# Side-chain replacements in a minibinder against an alpha/beta fold hydrolase

The target is an alpha/beta fold hydrolase from Pseudomonadota.

Target sequence: MSAPRPTLLLLPGLLNDAQLWHAQRVALADVAECVVGDITQGENMRALATQVLAQMPPRFALAGFSLGGYVAQEILRIAPERVERLALLDTSARADSPERVAQRRAQEASVRGGKTFLGFGERLMRHYVHPSRWQDAALLERVRGMTQRLGVEVFVRQNRLEREDGRALLRAYTGPVLVLCGQDDTITPPTLHEEMAALAVQAQLVQIPACGHLSPLEQPQAVSDALREWLLA

Starting minibinder sequence: DLILVLQYIAGDADPESSEEALEGLEEFMRRYRNASREVREFAREAYERIRRSDEEEFEEFLDELEEEYGEYLRPLP

The predicted pose of the binder on its target:
């Protein structure tokens, strides 16, 4: 009898849902039981990580995208023994600067200023994806649809989650680590990923050409291939 | 404070029209009457420029903001 497939916990980003990971769930079904974590309901990072952990088997593989990368780091902080292997995609291990905290507070104030929240607009989306995707209406509508369905209350709640420094956690973690980003990610640039890979004891660094911040959607095959290799290492 | 004005003009809920940007700036000026002189002047100048603009000129203004202040308009993870 073959061993049961490991459980792979997939954590989305800010205003993302399970659609972020659809291609990976399909591509990895033969090697993992994929579970998409719900990170939309926590009032703080610790509470959110605890809620997610309560639904998981004793041991699992963990992949976090963007905000989900910070949630993955919090999971590693409170229960490192449960994480068999770690993947950090399009994210950072650095705490928010005071300037970034101020930006988050400003974003919250502006969306509460009486405007109807219609999801992320076209100009904002240009920062998320590689320029070759600026005309990809299907991709952009998938992302806007997720952001609009999740809405302003989720946006505010997720912006209030503290992005704490996780670099000491990465230095201490000895399991296999995948660090992956789009080469053209302007939100969490490749240099942040080079830093994370250099800190980890055993890491692979993957930088995907012609890819911005939304690597699971922009380059689904490349991301799936990297996750498969990491799962089977 | 400049980050705050920029979010009211062109933040995460991008304006669909110059009218939306003007509404955002009116709200900012109402809520933050005690902001620094520089910030208040920036908001008023942006308001007047947008008010006088047709839609093409408004889009050009947004392009200028992205070029000069893009780091404050870029989304956060």
């Amino acid at each position: 009898m073959s061993a049961p497939r490991p459980t792979l916990l997939l954590l989305p980003g800010l205003l993302n849902d399970a659609q972020l990971w659809h291609a990976q769930r399909v591509a990895l079904a033969d090697v993992a039981e994929c579970v998409v974590g719900d990170i939309t309901q926590g009032e703080n990072m610790r509470a959110l990580a605890t809620q997610v952990l309560a639904q998981m088997p004793p041991r699992f593989a963990l992949a976090g995208f963007s905000l989900g990368g910070y949630v993955a780091q919090e999971i590693l902080r409170i229960a490192p023994e449960r994480v068999e292997r770690l993947a950090l995609l399009d994210t950072s291990a650095r705490a928010d600067s005071p300037e970034r905290v101020a930006q988050r507070r400003a974003q919250e104030a502006s969306v509460r200023g009486g405007k109807t929240f219609l999801g992320f607009g076209e100009r904002l989306m240009r920062h998320y994806v590689h320029p070759s995707r600026w005309q990809d209406a299907a991709l952009l509508e998938r992302v806007r649809g997720m952001t609009q369905r999740l809405g302003v209350e989720v946006f505010v709640r997720q912006n209030r989650l503290e992005r704490e420094d996780g670099r000491a956690l990465l230095r201490a973690y000895t399991g296999p680590v995948l660090v992956l980003c789009g080469q053209d990610d302007t939100i969490t640039p490749p240099t942040l990923h080079e830093e994370m890979a250099a800190l980890a004891v055993q890491a692979q660094l993957v930088q995907i050409p012609a890819c911005g911040h939304l690597s699971p959607l922009e380059q689904p095959q490349a991301v799936s291939d990297a996750l498969r290799e990491w799962l089977l290492a | 404070d400049l980050i705050l004005v920029l979010q009211y003009i062109a933040g995460d809920a991008d304006p669909e029209s110059s009218e939306e940007a003007l509404e955002g700036l009116e709200e900012f000026m109402r809520r933050y009457r005690n902001a620094s002189r520089e910030v208040r002047e920036f908001a008023r100048e942006a308001y007047e420029r947008i008010r006088r603009s047709d839609e093409e000129e408004f889009e050009e203004f947004l392009d200028e903001l992205e070029e000069e202040y893009g780091e404050y308009l870029r989304p956060l993870p």

All structures and binding outcomes described here come from computation, and none has been measured.

## Trial 1: Ile3Arg and Tyr8Phe

Together, Ile3Arg and Tyr8Phe outperform the starting design in silico. Both lie in the binder's first helix. Ile3 touches only the target's Gln103, whereas the longer arginine also reaches Ala102 and Ala106. Phe8 gives up the tyrosine's backbone hydrogen bond with target Lys115 but adds Ala109 to its contact with Ser110. Broader coverage of this alanine-rich helix may explain the gain. This variant becomes the reference, the best design so far and the basis for subsequent replacements.

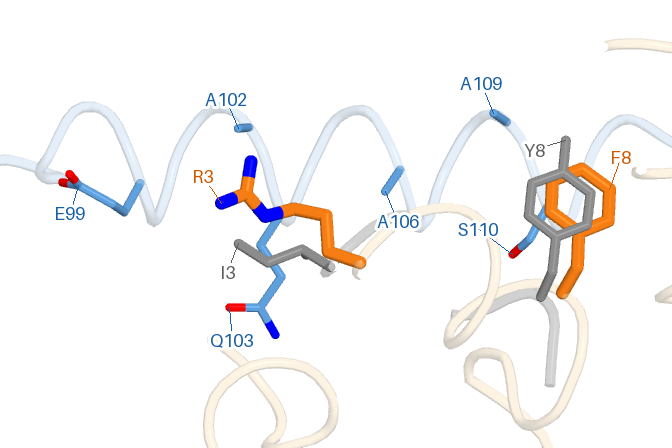
Ile3Arg and Tyr8Phe near Ala102, Gln103, Ala106, Ala109 and Ser110, with old side chains gray, new ones orange and target residues blue. Only one of the repeated predictions is pictured each time, with dashes for its possible hydrogen bonds; some don't hold up in repeat predictions, and the text doesn't count them.

## Trial 2: Gln7Val and Leu76Asn

Gln7Val with Leu76Asn is predicted to diminish binding. In the first helix, the shorter Val7 still meets the target's Ala106 but not Gln107. In the binder's C-terminal loop, Asn76 gains a hydrogen bond to target Arg100 and loses the leucine's contact with Gln103. The new bond apparently fails to repay the lost packing, and the reference stands.

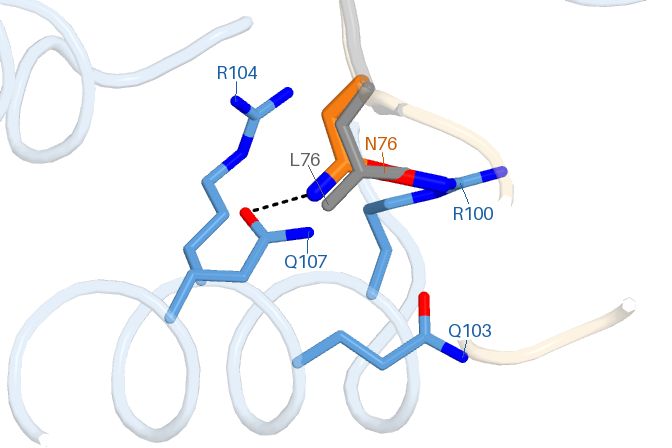
Leu76Asn beside the target's Arg100, Gln103 and Arg104.

## Trial 3: Asp12Phe and Leu76Ile

A boost in binding is predicted for Asp12Phe with Leu76Ile. Asp12, in the loop after the first helix, holds a charge against the target's nonpolar Val111, Phe117 and Phe155. Phenylalanine keeps these neighbours and adds Gln107, Phe120 and Leu124. Ile76 touches the same target residues as the leucine, so filling the hydrophobic patch is the likelier cause, though it is not tested alone. Both replacements enter the reference.

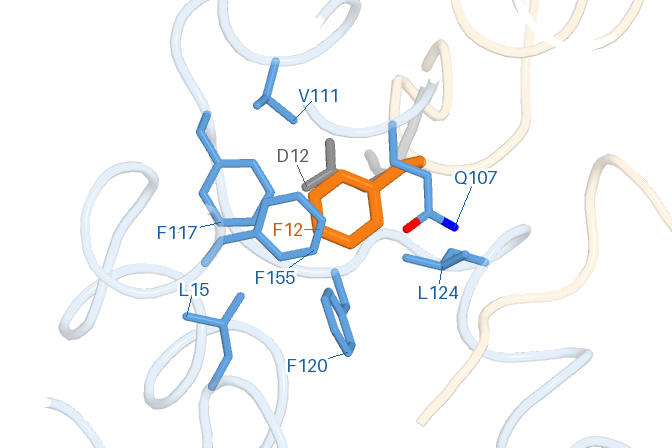
Asp12Phe among the target's Gln107, Val111, Phe117, Phe120, Leu124 and Phe155.

## Trial 4: Phe12Asn and Asp14Met

The combination of Phe12Asn and Asp14Met underperforms in silico and is not kept. Of the phenylalanine's target partners, the small, polar Asn12 retains only Gln107 and Leu124. In the same loop, Asp14 hydrogen-bonds to the target backbone at Gly121 and Leu124, while methionine forms neither bond and rests against Lys115. Either loss could account for the decline.

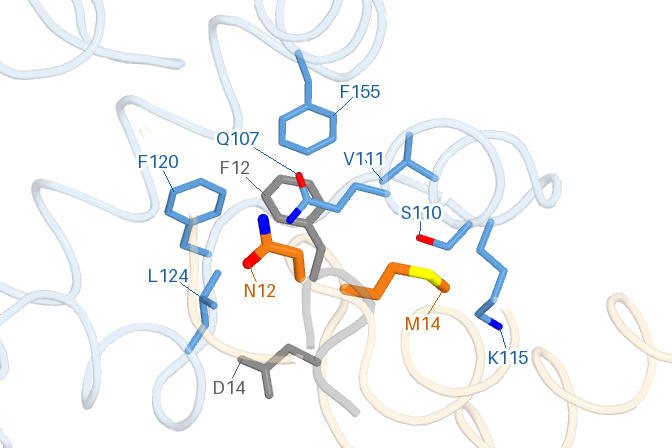
Phe12Asn and Asp14Met with the target's Gln107, Lys115, Leu124 and Phe155.

## Trial 5: Leu4Gln and Pro77Gly

Leu4Gln and Pro77Gly are predicted to diminish binding sharply, leaving the reference unchanged. Gln4 still touches the target's Ala106 from the first helix, though with a more polar side chain. At the binder's C-terminus, Gly77 preserves the backbone hydrogen bonds with target Arg104 and Arg163 but lacks the ring that lies against Ile187 and Thr188. Lost packing and added flexibility are plausible costs.

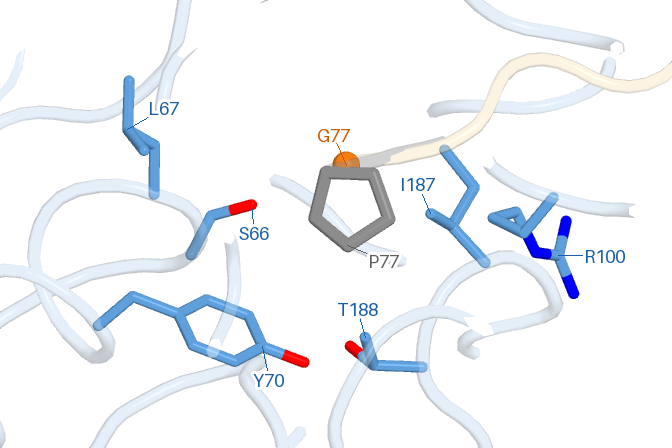
Pro77Gly near the target's Tyr70, Ile187 and Thr188.

## Trial 6: Gln7Arg, Phe8Met and Glu66Gln

In silico, Gln7Arg, Phe8Met and Glu66Gln underperform the reference by a wide margin and are discarded. Arg7 keeps the contacts with target Ala106 and Gln107, but Met8 merely grazes Ala109, where the aromatic ring covers both Ala109 and Ser110. In the binder's fourth helix, Gln66 still hydrogen-bonds to target His127. However, it removes a negative charge beside target Arg123, which may compound the poorer packing.

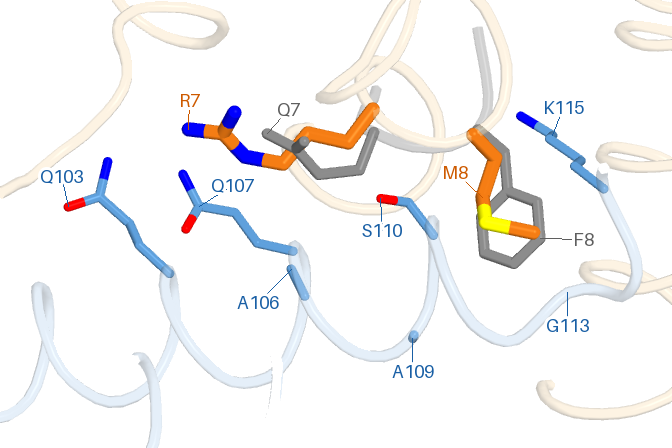
Gln7Arg and Phe8Met along the target's Ala106, Gln107, Ala109 and Ser110.

## Trial 7: Phe12Leu and Glu66Met

Predicted binding is greatly diminished by Phe12Leu with Glu66Met, and neither is retained. The variant cannot be placed reliably on the target, so its contacts are unknown. On chemical grounds, leucine offers the hydrophobic patch less surface than phenylalanine, and methionine is a poor substitute for glutamate as a hydrogen-bonding partner of target His127.

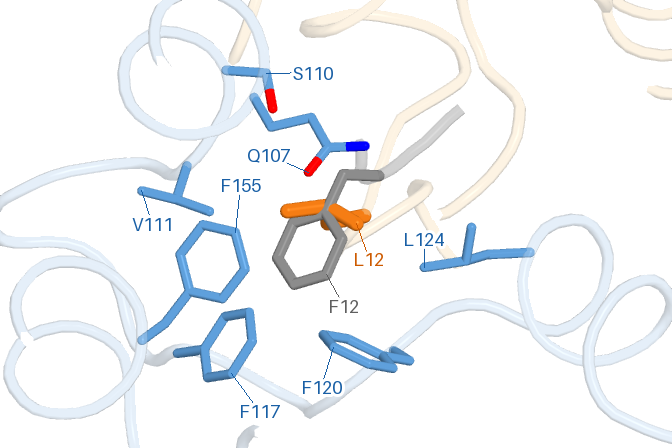
Phe12Leu at the target patch containing Phe117, Phe120, Leu124 and Phe155.

## Trial 8: Phe12Asn, Asp14Glu and Leu62Gln

Phe12Asn, Asp14Glu and Leu62Gln underperform heavily in silico, so the reference holds. The variant is rich in hydrogen bonds: Asn12 makes one to target Gln107, Glu14 engages the target backbone from Gly121 to Leu124, and Gln62, in the fourth helix, adds one to the Arg123 that leucine only packs against. Yet position 12 loses all its hydrophobic partners, and binder Glu59 loses its salt bridge with Arg123. Hydrogen bonds, which must compete with water, seem insufficient compensation.

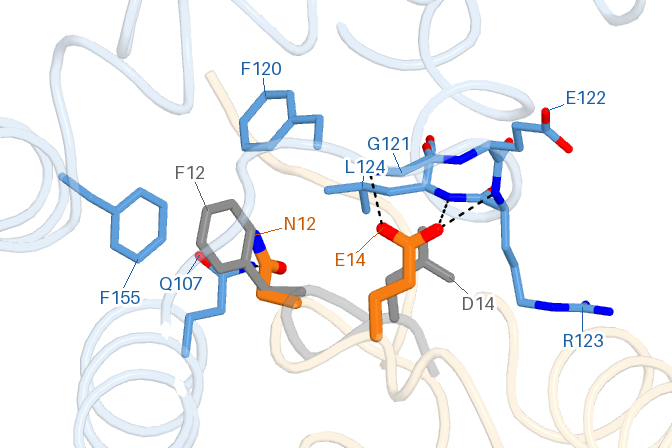
Asp14Glu and Phe12Asn with the target's Gln107 and the stretch from Gly121 to Leu124.

## Trial 9: Phe12Tyr, Pro75Ser and Pro77Val

A steep fall in binding is predicted for Phe12Tyr, Pro75Ser and Pro77Val, which are all dropped. No dependable binding arrangement emerges, so any explanation is tentative. In the reference, Pro75 nestles against the target's Leu124, His127, Tyr128 and Ile187. Removing both prolines probably loosens the binder's tail, while tyrosine brings a hydroxyl group to a largely nonpolar site.

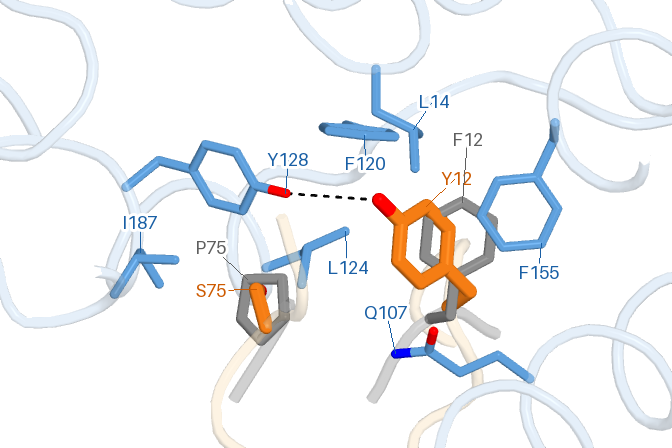
Phe12Tyr and Pro75Ser near the target's Phe120, Leu124, Tyr128, Phe155 and Ile187.

## Trial 10: Arg3Lys, Glu66Asp and Glu71Arg

With Arg3Lys, Glu66Asp and Glu71Arg, the binder underperforms markedly in silico, and the reference is unchanged. Lys3 meets the target's Glu99 instead of Ala102 and Gln103. Asp66 keeps the hydrogen bond to target His127, and position 71, in the fourth helix, remains peripheral despite its reversed charge. Binder Asp14 also loses its bond to target Gly121, but these modest shifts do not clearly explain so large a decline.

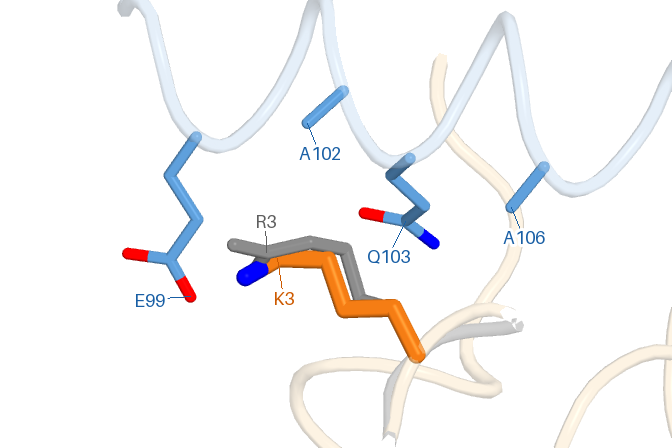
Arg3Lys beside the target's Glu99, Ala102 and Gln103.

## Trial 11: Arg3Asn and Ile76Tyr

Arg3Asn with Ile76Tyr roughly matches the reference in silico and does not displace it. Asn3 keeps the target's Gln103 but loses Ala102, while Tyr76 keeps Arg100 and Gln103 but loses Arg104. Unless opposing effects cancel, arginine is not essential at position 3, and position 76 accommodates an aromatic ring.

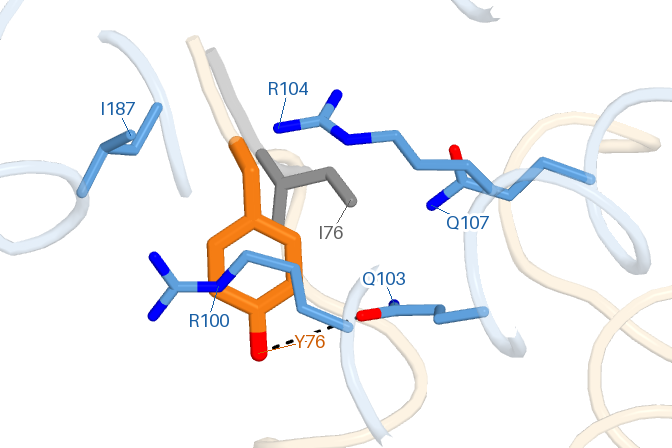
Ile76Tyr beside the target's Arg100, Gln103 and Arg104.

## Trial 12: Phe12Val, Asp14Phe and Leu73Ser

The replacements Phe12Val, Asp14Phe and Leu73Ser are predicted to diminish binding severely and are set aside. Val12 stays in the hydrophobic patch but no longer reaches the target's Val111 or Phe117. Phe14 touches target Gly121 without the aspartate's hydrogen bonds to the backbone. Position 73 hardly meets the target with either side chain, although serine might destabilize the end of the fourth helix.

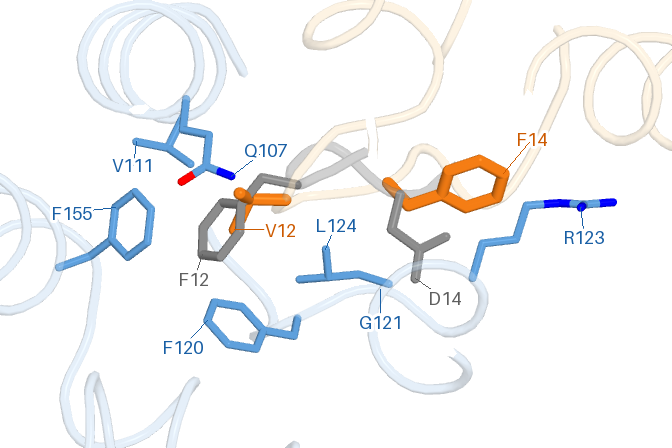
Phe12Val and Asp14Phe with the target's Val111, Phe120, Gly121, Leu124 and Phe155.

## Trial 13: Arg3Ala and Leu73Val

Arg3Ala and Leu73Val also underperform substantially in silico and are not adopted. Ala3 abandons the target's Ala102 and Gln103 and only brushes Ala106, while Val73 stays at the margin of the interface. Since asparagine appears tolerated at position 3, reaching Gln103 may matter more than charge. Valine's low helix propensity could contribute too.

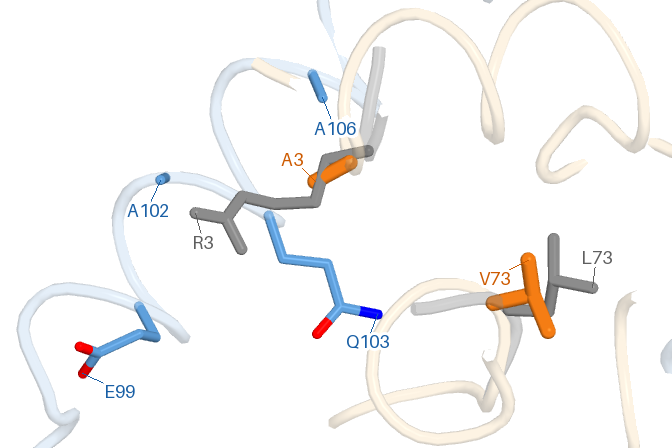
Arg3Ala and Leu73Val, shown with the target's Ala102, Gln103 and Ala106.

## Trial 14: Ala13Arg, Glu27Asp and Arg33Pro

Ala13Arg, Glu27Asp and Arg33Pro are predicted to boost binding. Where Ala13 scarcely reaches the target from its loop, arginine hydrogen-bonds to the backbone of Ser110, and binder Gln7 gains a bond with that residue too. In the second helix, Asp27 withdraws from target Gly113, and loop position 33 has no persistent target contact before or after. Binder Asp63 gains a salt bridge with target Arg126, while Phe12 loses target Val111 and Phe117. The new polar contacts may underlie the gain, but no replacement is isolated. All three pass into the reference.

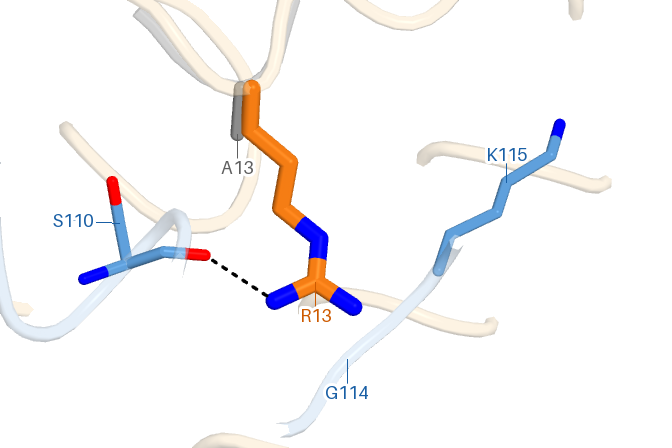
Ala13Arg near the target's Ser110, Gly114 and Lys115.

## Trial 15: Asp63Asn and Glu66Ala

Predicted binding is much diminished by Asp63Asn with Glu66Ala, so the reference remains. Asp63, in the fourth helix, forms salt bridges with the target's Arg123 and Arg126, whereas asparagine offers only a hydrogen bond to Arg123. Ala66 cannot bond to target His127. Removing two carboxylates opposite this basic surface is the probable cause.

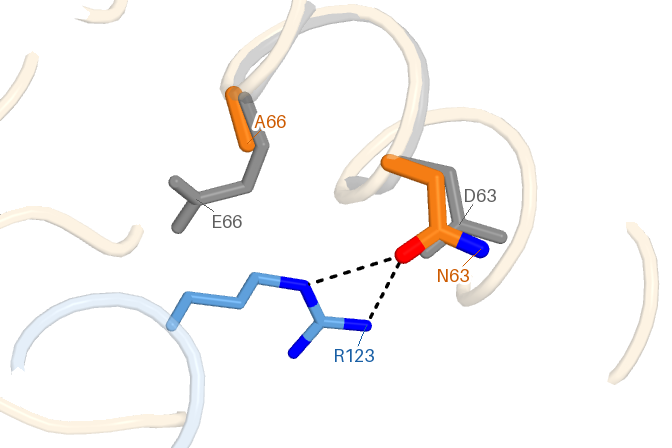
Asp63Asn and Glu66Ala beside the target's Arg123, with the old binder superimposed on the new pose.

## Trial 16: Asp14Glu, Leu62Asn and Leu73Ile

Asp14Glu, Leu62Asn and Leu73Ile leave predicted binding essentially unchanged and are not carried forward. Glu14 extends the aspartate's bond with target Gly121 to the backbone of Glu122, Arg123 and Leu124. Asn62 still lies against Arg123, and Ile73 remains marginal. Any benefit may be offset by the lost salt bridge between binder Asp63 and target Arg126. The apparent tolerance of Glu14 here points to Phe12Asn as the likelier liability in trial 8.

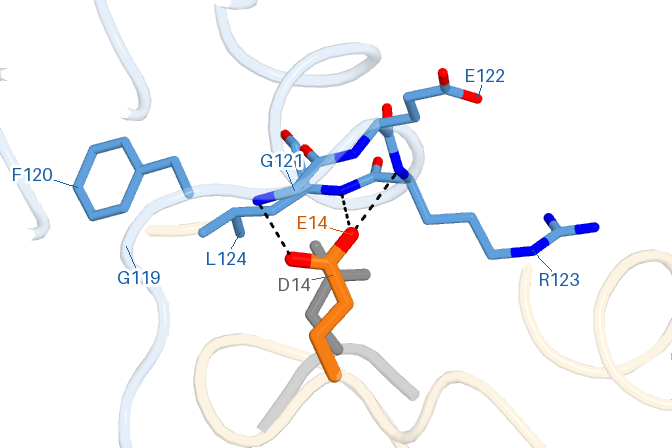
Asp14Glu beside the target's Gly121, Glu122, Arg123 and Leu124.

## Trial 17: Phe12Val, Leu73Ala and Ile76Leu

The variant carrying Phe12Val, Leu73Ala and Ile76Leu underperforms in silico and is not retained. Val12 picks up the target's Val111 but loses Phe120 and Leu124. Ala73 remains peripheral, and Leu76 keeps the isoleucine's partners. Poorer filling of the hydrophobic patch is a reasonable explanation, although the binder also loses its bonds to target Arg126, His127 and Thr186 while gaining salt bridges with Glu99 and Arg123.

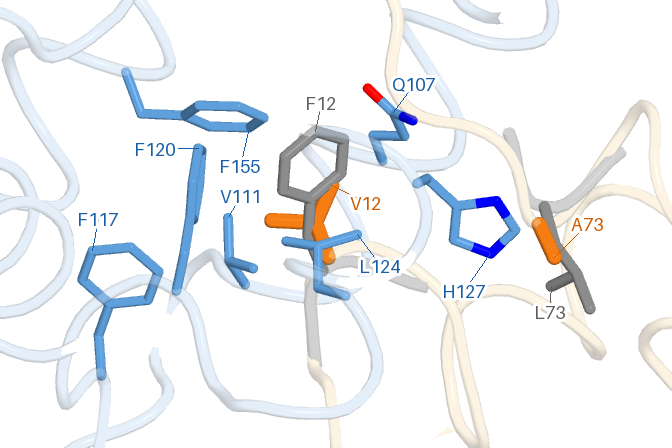
Phe12Val and Leu73Ala with the target's Val111, Phe120, Leu124, His127 and Phe155.

## The final design and what the predictions favor

The best design comes from trial 14 and carries Ile3Arg, Tyr8Phe, Asp12Phe, Ala13Arg, Glu27Asp, Arg33Pro and Leu76Ile. It far outperforms the starting design in silico, and its interface is modelled with confidence.

Final sequence: DLRLVLQFIAGFRDPESSEEALEGLEDFMRRYPNASREVREFAREAYERIRRSDEEEFEEFLDELEEEYGEYLRPIP

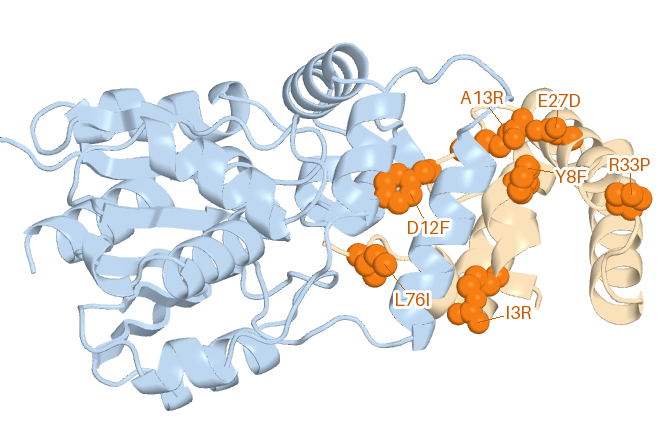
The final complex, with the target pale blue, the binder pale orange and side chains that differ from the start as orange spheres.

Because replacements are always tested in groups, preferences at individual positions are inferences. The predictions most consistently favor phenylalanine at binder position 12, against the target's Phe120, Leu124 and Phe155. Along the target helix from Ala102 to Ser110, they favor a side chain at position 3 that reaches Gln103, together with Leu4, Gln7, Phe8 and a hydrogen-bonding Arg13.

The target's Arg123, Arg126 and His127 appear to suit acidic partners, supplied by binder Glu59, Asp63 and Glu66. A carboxylate at position 14, whether aspartate or glutamate, complements the target backbone around Gly121. In the binder's tail, the predictions favor Pro75 and Pro77 flanking a bulky, largely nonpolar residue that lies along target Arg100 and Gln103.

They weigh against smaller or more polar residues at position 12, hydrophobic ones at position 14, neutralizing the fourth helix's acidic face, removing the tail prolines, and trading nonpolar packing for extra hydrogen bonds.